# A nanobody against the helical face of a VOC domain protein

The surface covered by this nanobody lay across two helices and the adjoining loops of a VOC domain-containing protein from Actinomycetota. It offered alanines, glycines and prolines for close packing, with charged side chains among them. All structures and binding effects described here were computed by modelling and scoring interfaces, and none was measured.

Target sequence: MLVGLGHVDLVCRDLERSLAFYASVLGPLGLQPPVLFEGERGEQIHYLRFPTAGSGSLGLRQAQEKQAFELYAPGLHHLAFRVESEADVEAAHAAAVDAGAEVLHAPRRWPEYHPTYFATFFLDPDGFRVEVASRGDARLV

Starting nanobody: QVQLVESGGALVQPGGSLRLSCAASGFTIKYKTLRWYRQAPGKEREWVAGMIHFINSTSYEDSVKGRFTISRDDARNTVYLQMNSLKPEDTAVYYCNVLAYRDYWGQGTQVTVSS

The predicted pose of the binder on its target:
Amino acid sequence: MLVGLGHVDLVCRDLERSLAFYASVLGPLGLQPPVLFEGERGEQIHYLRFPTAGSGSLGLRQAQEKQAFELYAPGLHHLAFRVESEADVEAAHAAAVDAGAEVLHAPRRWPEYHPTYFATFFLDPDGFRVEVASRGDARLV
Amino acid sequence: QVQLVESGGALVQPGGSLRLSCAASGFTIKYKTLRWYRQAPGKEREWVAGMIHFINSTSYEDSVKGRFTISRDDARNTVYLQMNSLKPEDTAVYYCNVLAYRDYWGQGTQVTVSS
Repeated sequence: MLVGLGHVDLVCRDLERSLAFYASVLGPLGLQPPVLFEGERGEQIHYLRFPTAGSGSLGLRQAQEKQAFELYAPGLHHLAFRVESEADVEAAHAAAVDAGAEVLHAPRRWPEYHPTYFATFFLDPDGFRVEVASRGDARLV
Repeated sequence: QVQLVESGGALVQPGGSLRLSCAASGFTIKYKTLRWYRQAPGKEREWVAGMIHFINSTSYEDSVKGRFTISRDDARNTVYLQMNSLKPEDTAVYYCNVLAYRDYWGQGTQVTVSS
């Protein structure tokens, strides 16, 4: 039986910057300190676990090429991090603003997704779209 | 307005001590990576000390290890560099840096260690 997404690995232009960014925005919400792994090319991988046991992790890797991220090229469009409350969404937005990130959408409801869907969107240092969202639907807890 | 302002640079004798301060305004230093750099005349800017909140870690360039201490005061939104047992080769402009989405840099403070 499928249980969920295990992890997503992001390739970052500047690993130290991306680590600092996710630490400042998601660390206050319980994102765990990195655990280090070695990749197939000998690179270091920083896996940052989510606070709920078995809920997965975010992986960060240093880019080995200088190609810029292209949002609408085949690949990743955005990541959504689920949080418990609207207050957590507000906190993530405030932390992203304090970090100096470009905000795409301030926290608001998104009824086109779900009646209680509450989310904010901003860019990470590589231009990846990051969403932080909460839902009142207990089936998804 | 986002600002980092260093202070405390001075002329000191070899073996002396100085404490540099870096006051942040317009953003908070909590949860961010904090660093000190220095640039001697005619040389490249070099990393001196760092503090990574997420892993509760401090680190130092080999030539300053045991003599310099990075610290912070989140309530005052200020980063510090305590410099002990100063040597002539520590003469440089010292820069505070705060890293998150973007780099924030101060304008620098001059430290001169002269025999």

At the start, the binder's CDR1 reached target Glu16, Pro28 and Asp98. CDR2 covered a largely nonpolar patch around target Ala23 and Pro34, and CDR3 spanned the space between target Arg17 and Ala99. Each step applied two swaps to the current lead, meaning the best binder so far.

## CDR3 and its CDR1 neighbours

Step 1, Arg102Gln + Tyr104Phe, was predicted to be harmless but no improvement, so the current lead stayed. Both original CDR3 residues only grazed the target. Afterwards, binder Gln102 rested against target Gly100 and binder Phe104 against target Ala99. Neither the arginine's charge nor the tyrosine's hydroxyl seemed to contribute much here.

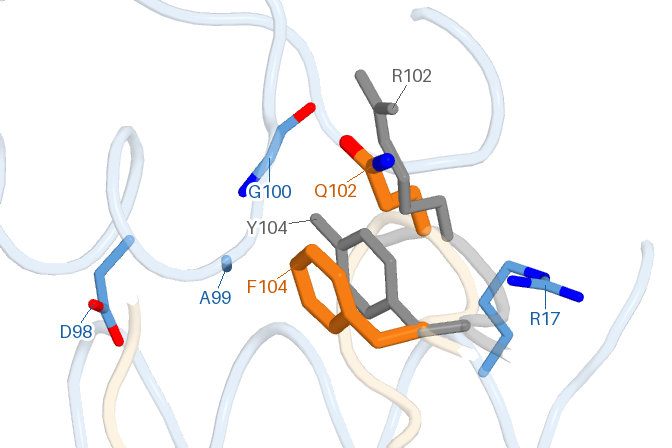
Arg102Gln + Tyr104Phe, with old side chains in gray, new ones in orange, and target Arg17, Asp98, Ala99 and Gly100 in blue. Throughout, dashed lines are the polar contacts of just the one model drawn; only those that persist from model to model count as bonds in the text.

Thr33Asp + Leu99Trp, in step 2, was far inferior by the score. Binder Leu99 had lain against target Glu16, Arg17 and Ala20, while binder Thr33 skimmed the same helix. The variant could not be placed reliably. Tryptophan may have been too bulky, or aspartate may have been repelled by target Glu16.

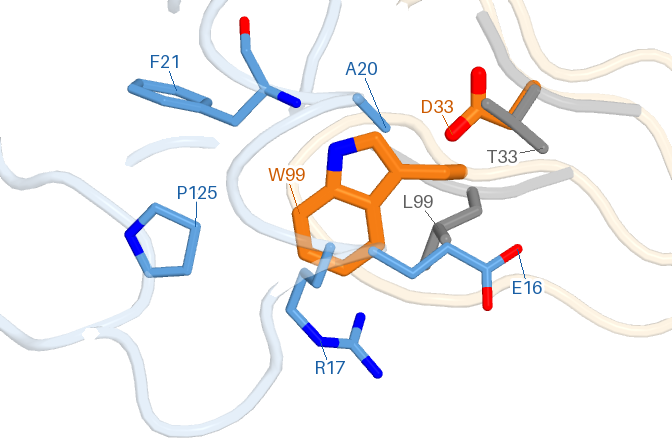
Thr33Asp + Leu99Trp laid onto the earlier pose, near target Glu16, Arg17 and Ala20.

Step 3 tried Arg35Lys + Leu99Tyr, which was expected to reduce affinity sharply. Binder Arg35 had formed a salt bridge with target Glu16, a residue also covered by binder Leu99. No dependable binding mode emerged. Crowding by an aromatic ring at binder position 99 was again plausible, though the shorter lysine could have contributed.

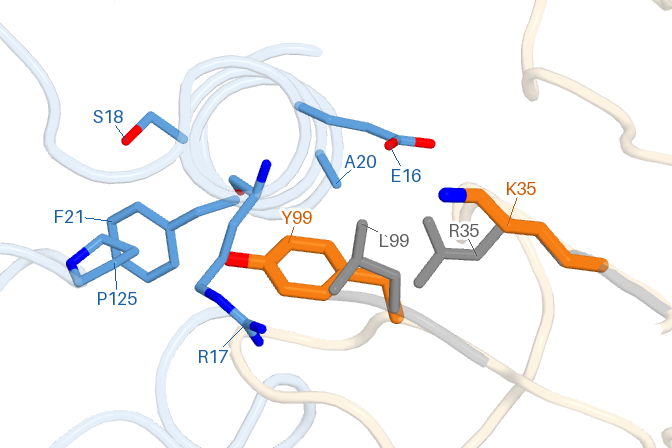
Arg35Lys + Leu99Tyr overlaid on the earlier pose, with target Glu16, Arg17, Ala20 and Phe21.

## Around target Glu16 and Ala20

In step 4, Thr33Ile + His53Thr was predicted to be helpful, and both swaps entered the current lead. Binder Ile33 packed against target Glu16 and Ala20, which threonine had only brushed. Binder position 53 made no lasting target contact before or after. Elsewhere, binder Tyr31 gained target Ala23, while binder Phe54 lost target Leu31 and binder Leu99 lost target Ala20. Fuller packing by isoleucine could explain the gain, but so could an indirect effect of Thr53 on the binder's CDR2.

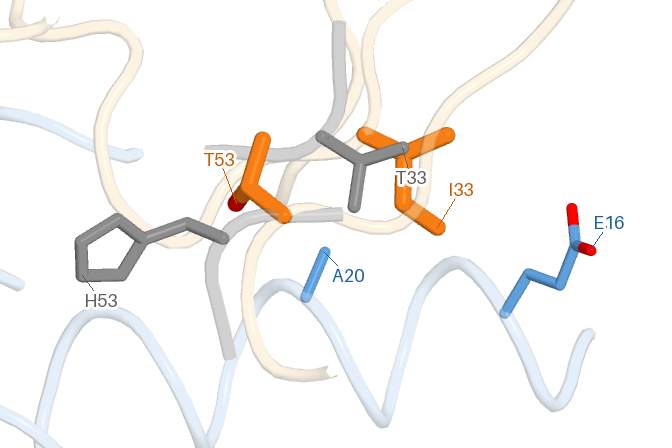
Thr33Ile + His53Thr, shown with target Glu16 and Ala20.

Step 5, Ile33Asn + Tyr104Thr, was superior by the score and became the current lead, with Thr53 carried along. Binder Asn33 kept target Ala20 but not Glu16, and binder Thr104 gave up the tyrosine's faint contacts.

The gains appeared elsewhere. Binder Lys32 now packed against target Asp98, and binder Arg102 hydrogen-bonded to that residue's backbone and leaned on target Ala99. Meanwhile, binder Tyr31, Phe54 and Ile55 lost target Ala23, Leu48 and Pro34, respectively. The swaps may have let the nanobody settle toward target Asp98, since their own contacts did not explain the improvement.

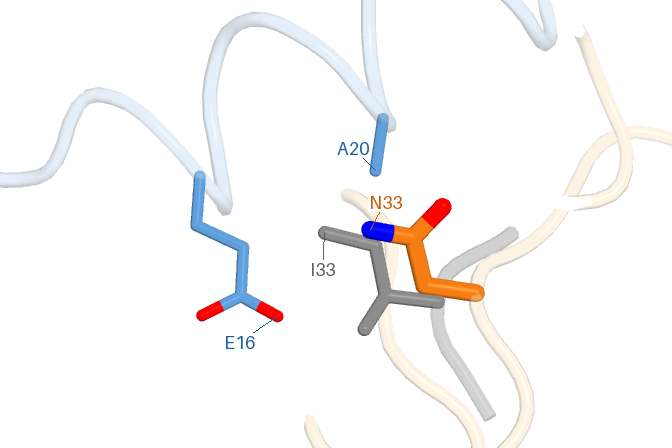
Ile33Asn beside target Glu16 and Ala20.

## The binder's aromatic contacts

Tyr31Gln + Asp103Glu, step 6, was predicted to be very harmful. Binder Tyr31 had covered target Ser24, Gly27 and Pro28, and binder Asp103 had formed a salt bridge with target Arg17. The variant's placement was uncertain. Glutamine probably replaced a flat ring poorly over glycine and proline, and glutamate, despite keeping the charge, may have been too long for the ion pair.

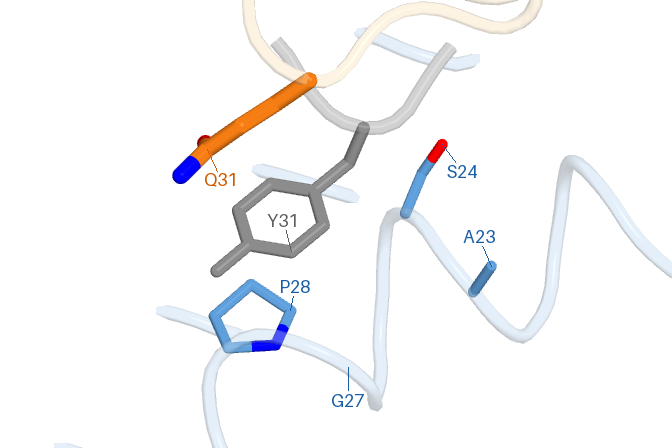
Tyr31Gln with target Ala23, Ser24, Gly27 and Pro28.

Step 7 combined Arg35Lys + Tyr101Ile and was expected to reduce affinity. Binder Lys35 preserved the salt bridge to target Glu16, which cast more suspicion on Leu99Tyr in step 3. Like the tyrosine, binder Ile101 made backbone hydrogen bonds to target Arg17 and Ala99 and touched target Phe21, Gly100, Ala101, Asp124 and Pro125. However, it no longer packed against target Ala99, and binder Ile55 lost target Pro33. Gains elsewhere, including a hydrogen bond from binder Asn33 to the backbone of target Glu16, did not compensate. Isoleucine may have filled the site less completely.

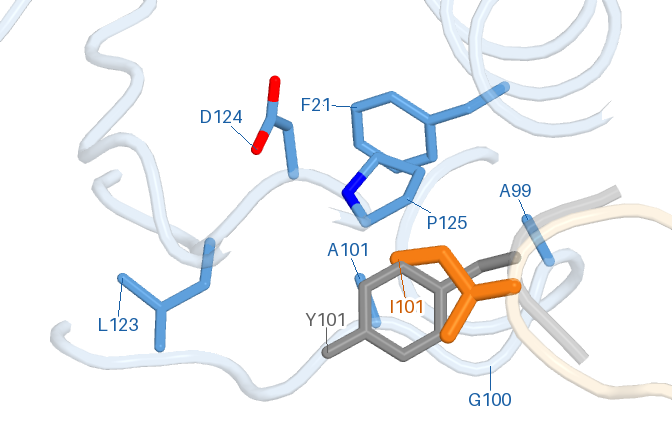
Tyr101Ile among target Phe21, Ala99, Gly100, Asp124 and Pro125.

With Thr28Phe + Phe54Leu, step 8 was far inferior by the score. Binder Phe28 retained packing and a backbone hydrogen bond with target Asp98, but lacked the hydroxyl for threonine's side-chain bond. Binder Phe54 had spanned target Ala23, Gly27, Gln32, Pro33 and Pro34, whereas leucine reached only Ala23. Either loss could have been costly, and renewed contact between binder Leu99 and target Ala20 did not offset them.

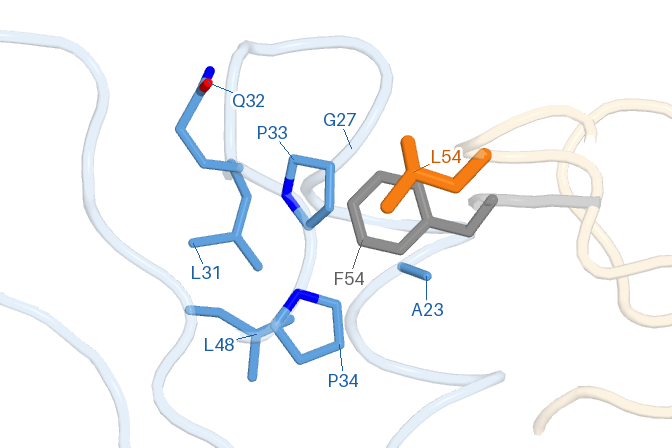
Phe54Leu facing target Ala23, Gly27, Gln32, Pro33 and Pro34.

For step 9, Phe54Ala + Arg102Asn, a large reduction in affinity was expected. Alanine removed the ring that had stretched from target Ala23 to Pro34. Asparagine shortened a binder residue that had bonded to the backbone of target Asp98 and rested on Ala99 and Gly100. No convincing complex was found, perhaps because two separate footholds were weakened together.

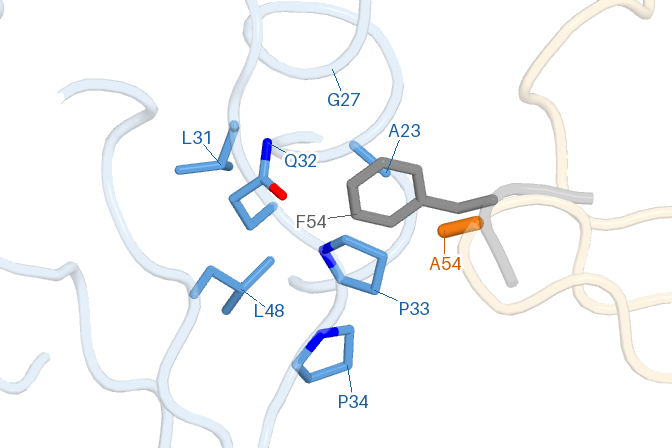
Phe54Ala laid onto the earlier pose, with target Ala23, Gly27, Pro33 and Pro34.

## The flanks at target Asp98 and Pro33

Step 10, Lys32Leu + Ala100Gly, was predicted to be strongly harmful. Binder Lys32 had formed a salt bridge with target Asp98, and both it and binder Ala100 had touched target Ala99. The variant had no trustworthy pose. Leucine could not supply the complementary charge, and glycine removed a methyl group and may have loosened CDR3.

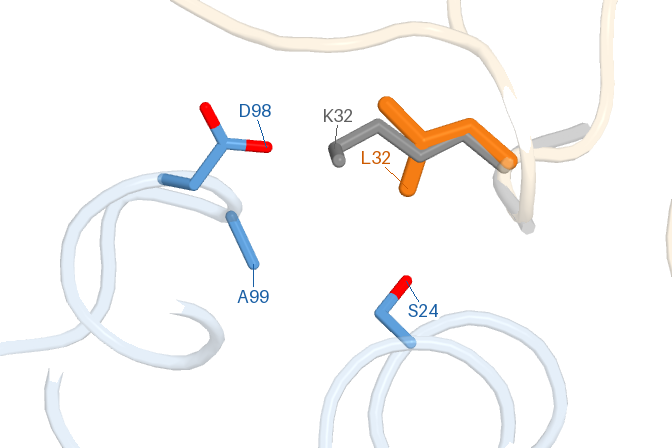
Lys32Leu superimposed on the earlier pose, near target Ser24, Asp98 and Ala99.

Asn33Tyr + Ile55Lys followed in step 11 and was much inferior by the score. Binder Asn33 had sat against target Ala20 and binder Ile55 against target Pro33, but the new contacts could not be established. Tyrosine may have crowded the helix, while lysine probably brought a charge to a nonpolar contact.

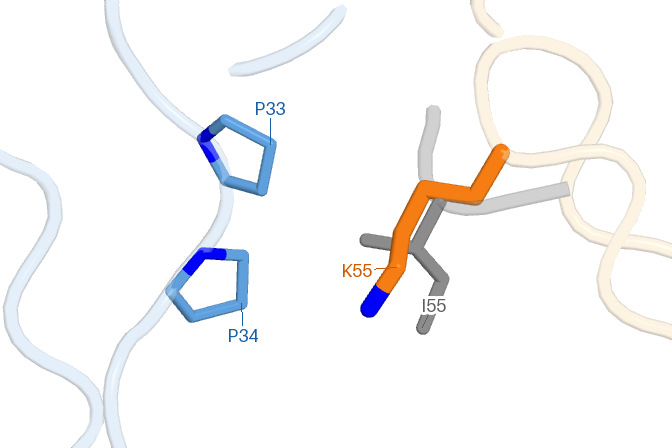
Ile55Lys placed on the earlier pose, beside target Pro33 and Pro34.

In step 12, Thr28Asn + Tyr101Val was expected to reduce affinity greatly. Binder Asn28 kept only the backbone hydrogen bond to target Asp98, losing threonine's side-chain bond and packing. Binder Val101 held its backbone bonds but fell short of target Asp124, and binder Arg102 stopped packing against target Ala99 and Gly100. Binder Phe54 regained target Leu48 and binder Ala100 added a backbone bond to target Arg17, to no net benefit. Backbone bonds apparently could not stand in for well-fitted side chains.

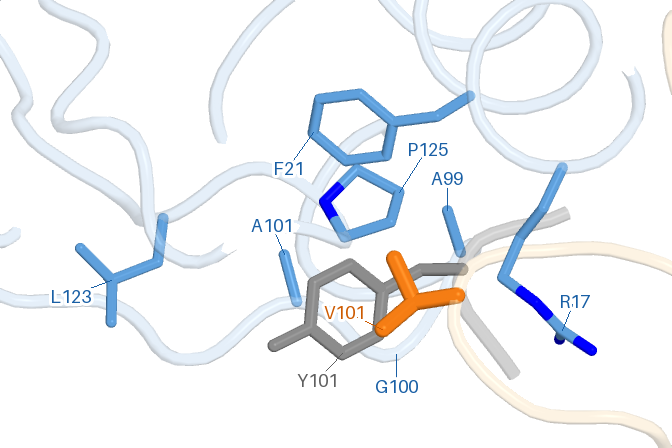
Tyr101Val with target Arg17, Phe21, Ala99 and Pro125.

## Along the target helix from Glu16 to Gly27

Step 13 introduced Tyr31Asn + Leu99Arg, predicted to be highly harmful. The original binder residues had covered opposite ends of the helix, tyrosine at target Ser24, Gly27 and Pro28, and leucine at target Glu16 and Arg17. Modelling gave no reliable arrangement. Asparagine offered less surface than the ring, and the new arginine may have been repelled by target Arg17 despite the acidic residues nearby.

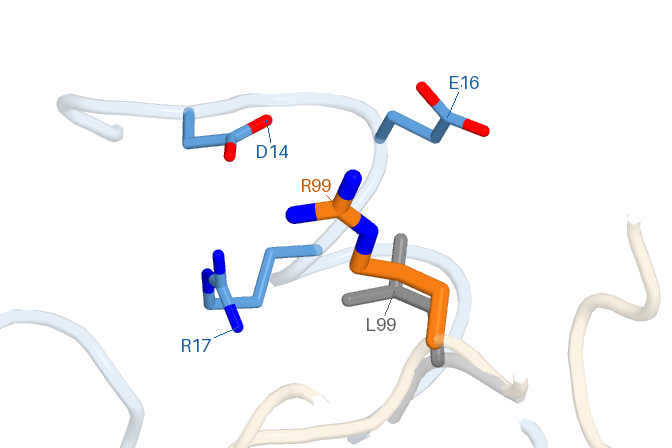
Leu99Arg laid onto the earlier pose, with target Asp14, Glu16 and Arg17.

Tyr31Gln + Lys32Val, in step 14, was far inferior to the current lead by the score. These adjacent swaps removed both the ring over target Pro28 and the charge paired with target Asp98. The binding mode was left unresolved. The outcome echoed steps 6 and 10 without separating the two binder positions.

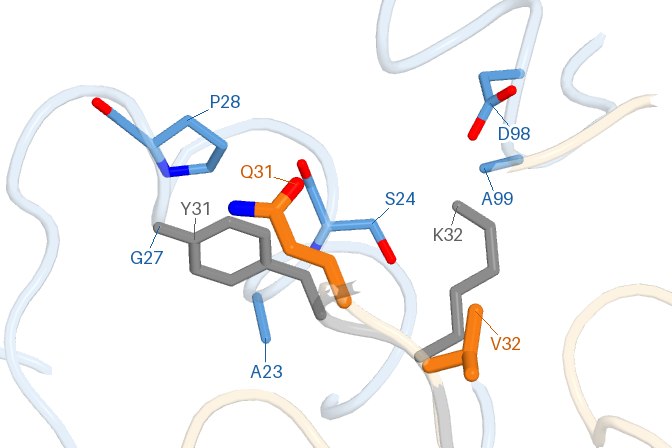
Tyr31Gln + Lys32Val overlaid on the earlier pose, near target Ser24, Gly27, Pro28 and Asp98.

Step 15, Asn33Gln + Phe54Tyr, was expected to reduce affinity severely. Binder Gln33 touched target Ala20 just as asparagine had. Binder Tyr54, however, kept only target Ala23 and lost Gly27, Gln32, Pro33 and Pro34. The patch may have had no room or partner for the added hydroxyl, although a cost from the longer glutamine was not excluded.

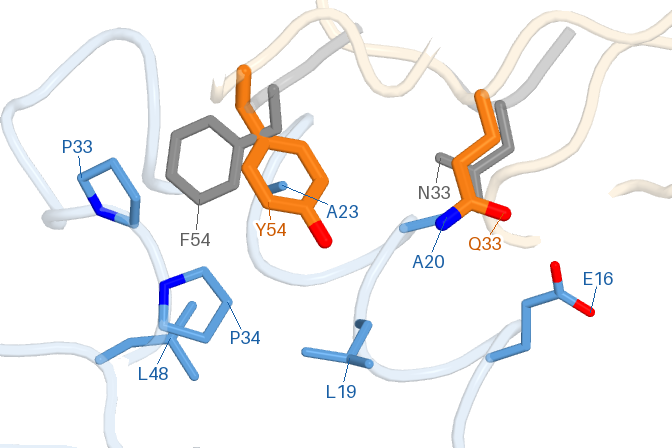
Asn33Gln + Phe54Tyr with target Ala20, Ala23, Pro33, Pro34 and Leu48.

## The interface as a whole

The best design came from step 5 and was far superior to the start by the score, with a confidently modelled interface. Its net swaps were Thr33Asn + His53Thr + Tyr104Thr.

Final nanobody: QVQLVESGGALVQPGGSLRLSCAASGFTIKYKNLRWYRQAPGKEREWVAGMITFINSTSYEDSVKGRFTISRDDARNTVYLQMNSLKPEDTAVYYCNVLAYRDTWGQGTQVTVSS

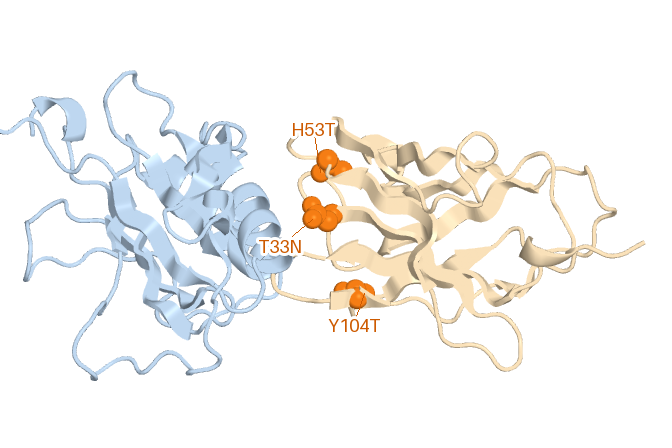
The final complex, with the target in pale blue, the binder in pale orange and side chains that differ from the start as orange spheres.

Because swaps came in pairs, each positional preference remained an inference. The predictions favored binder rings over the target's small residues and prolines: Tyr31 on target Gly27 and Pro28, Phe54 between target Ala23 and Pro34, and Tyr101 among target Phe21, Ala99 and Pro125. They also favored complementary charges, with binder Lys32, Arg35 and Asp103 facing target Asp98, Glu16 and Arg17, respectively. Binder Thr28 and Arg102 added hydrogen bonds to target Asp98, while binder Ile55, Leu99 and Ala100 supplied compact nonpolar packing.

Predicted gains came from changing lightly engaged or noncontacting binder positions, with a medium-sized isoleucine or asparagine at 33 and threonines at 53 and 104. The predictions disfavored designs with large aromatics at binder position 33 or 99, new charges at 33, 55 or 99, or loss of the Thr28 hydroxyl or Lys32 charge. They likewise argued against shrinking the binder's interface rings, or even adding a hydroxyl to Phe54.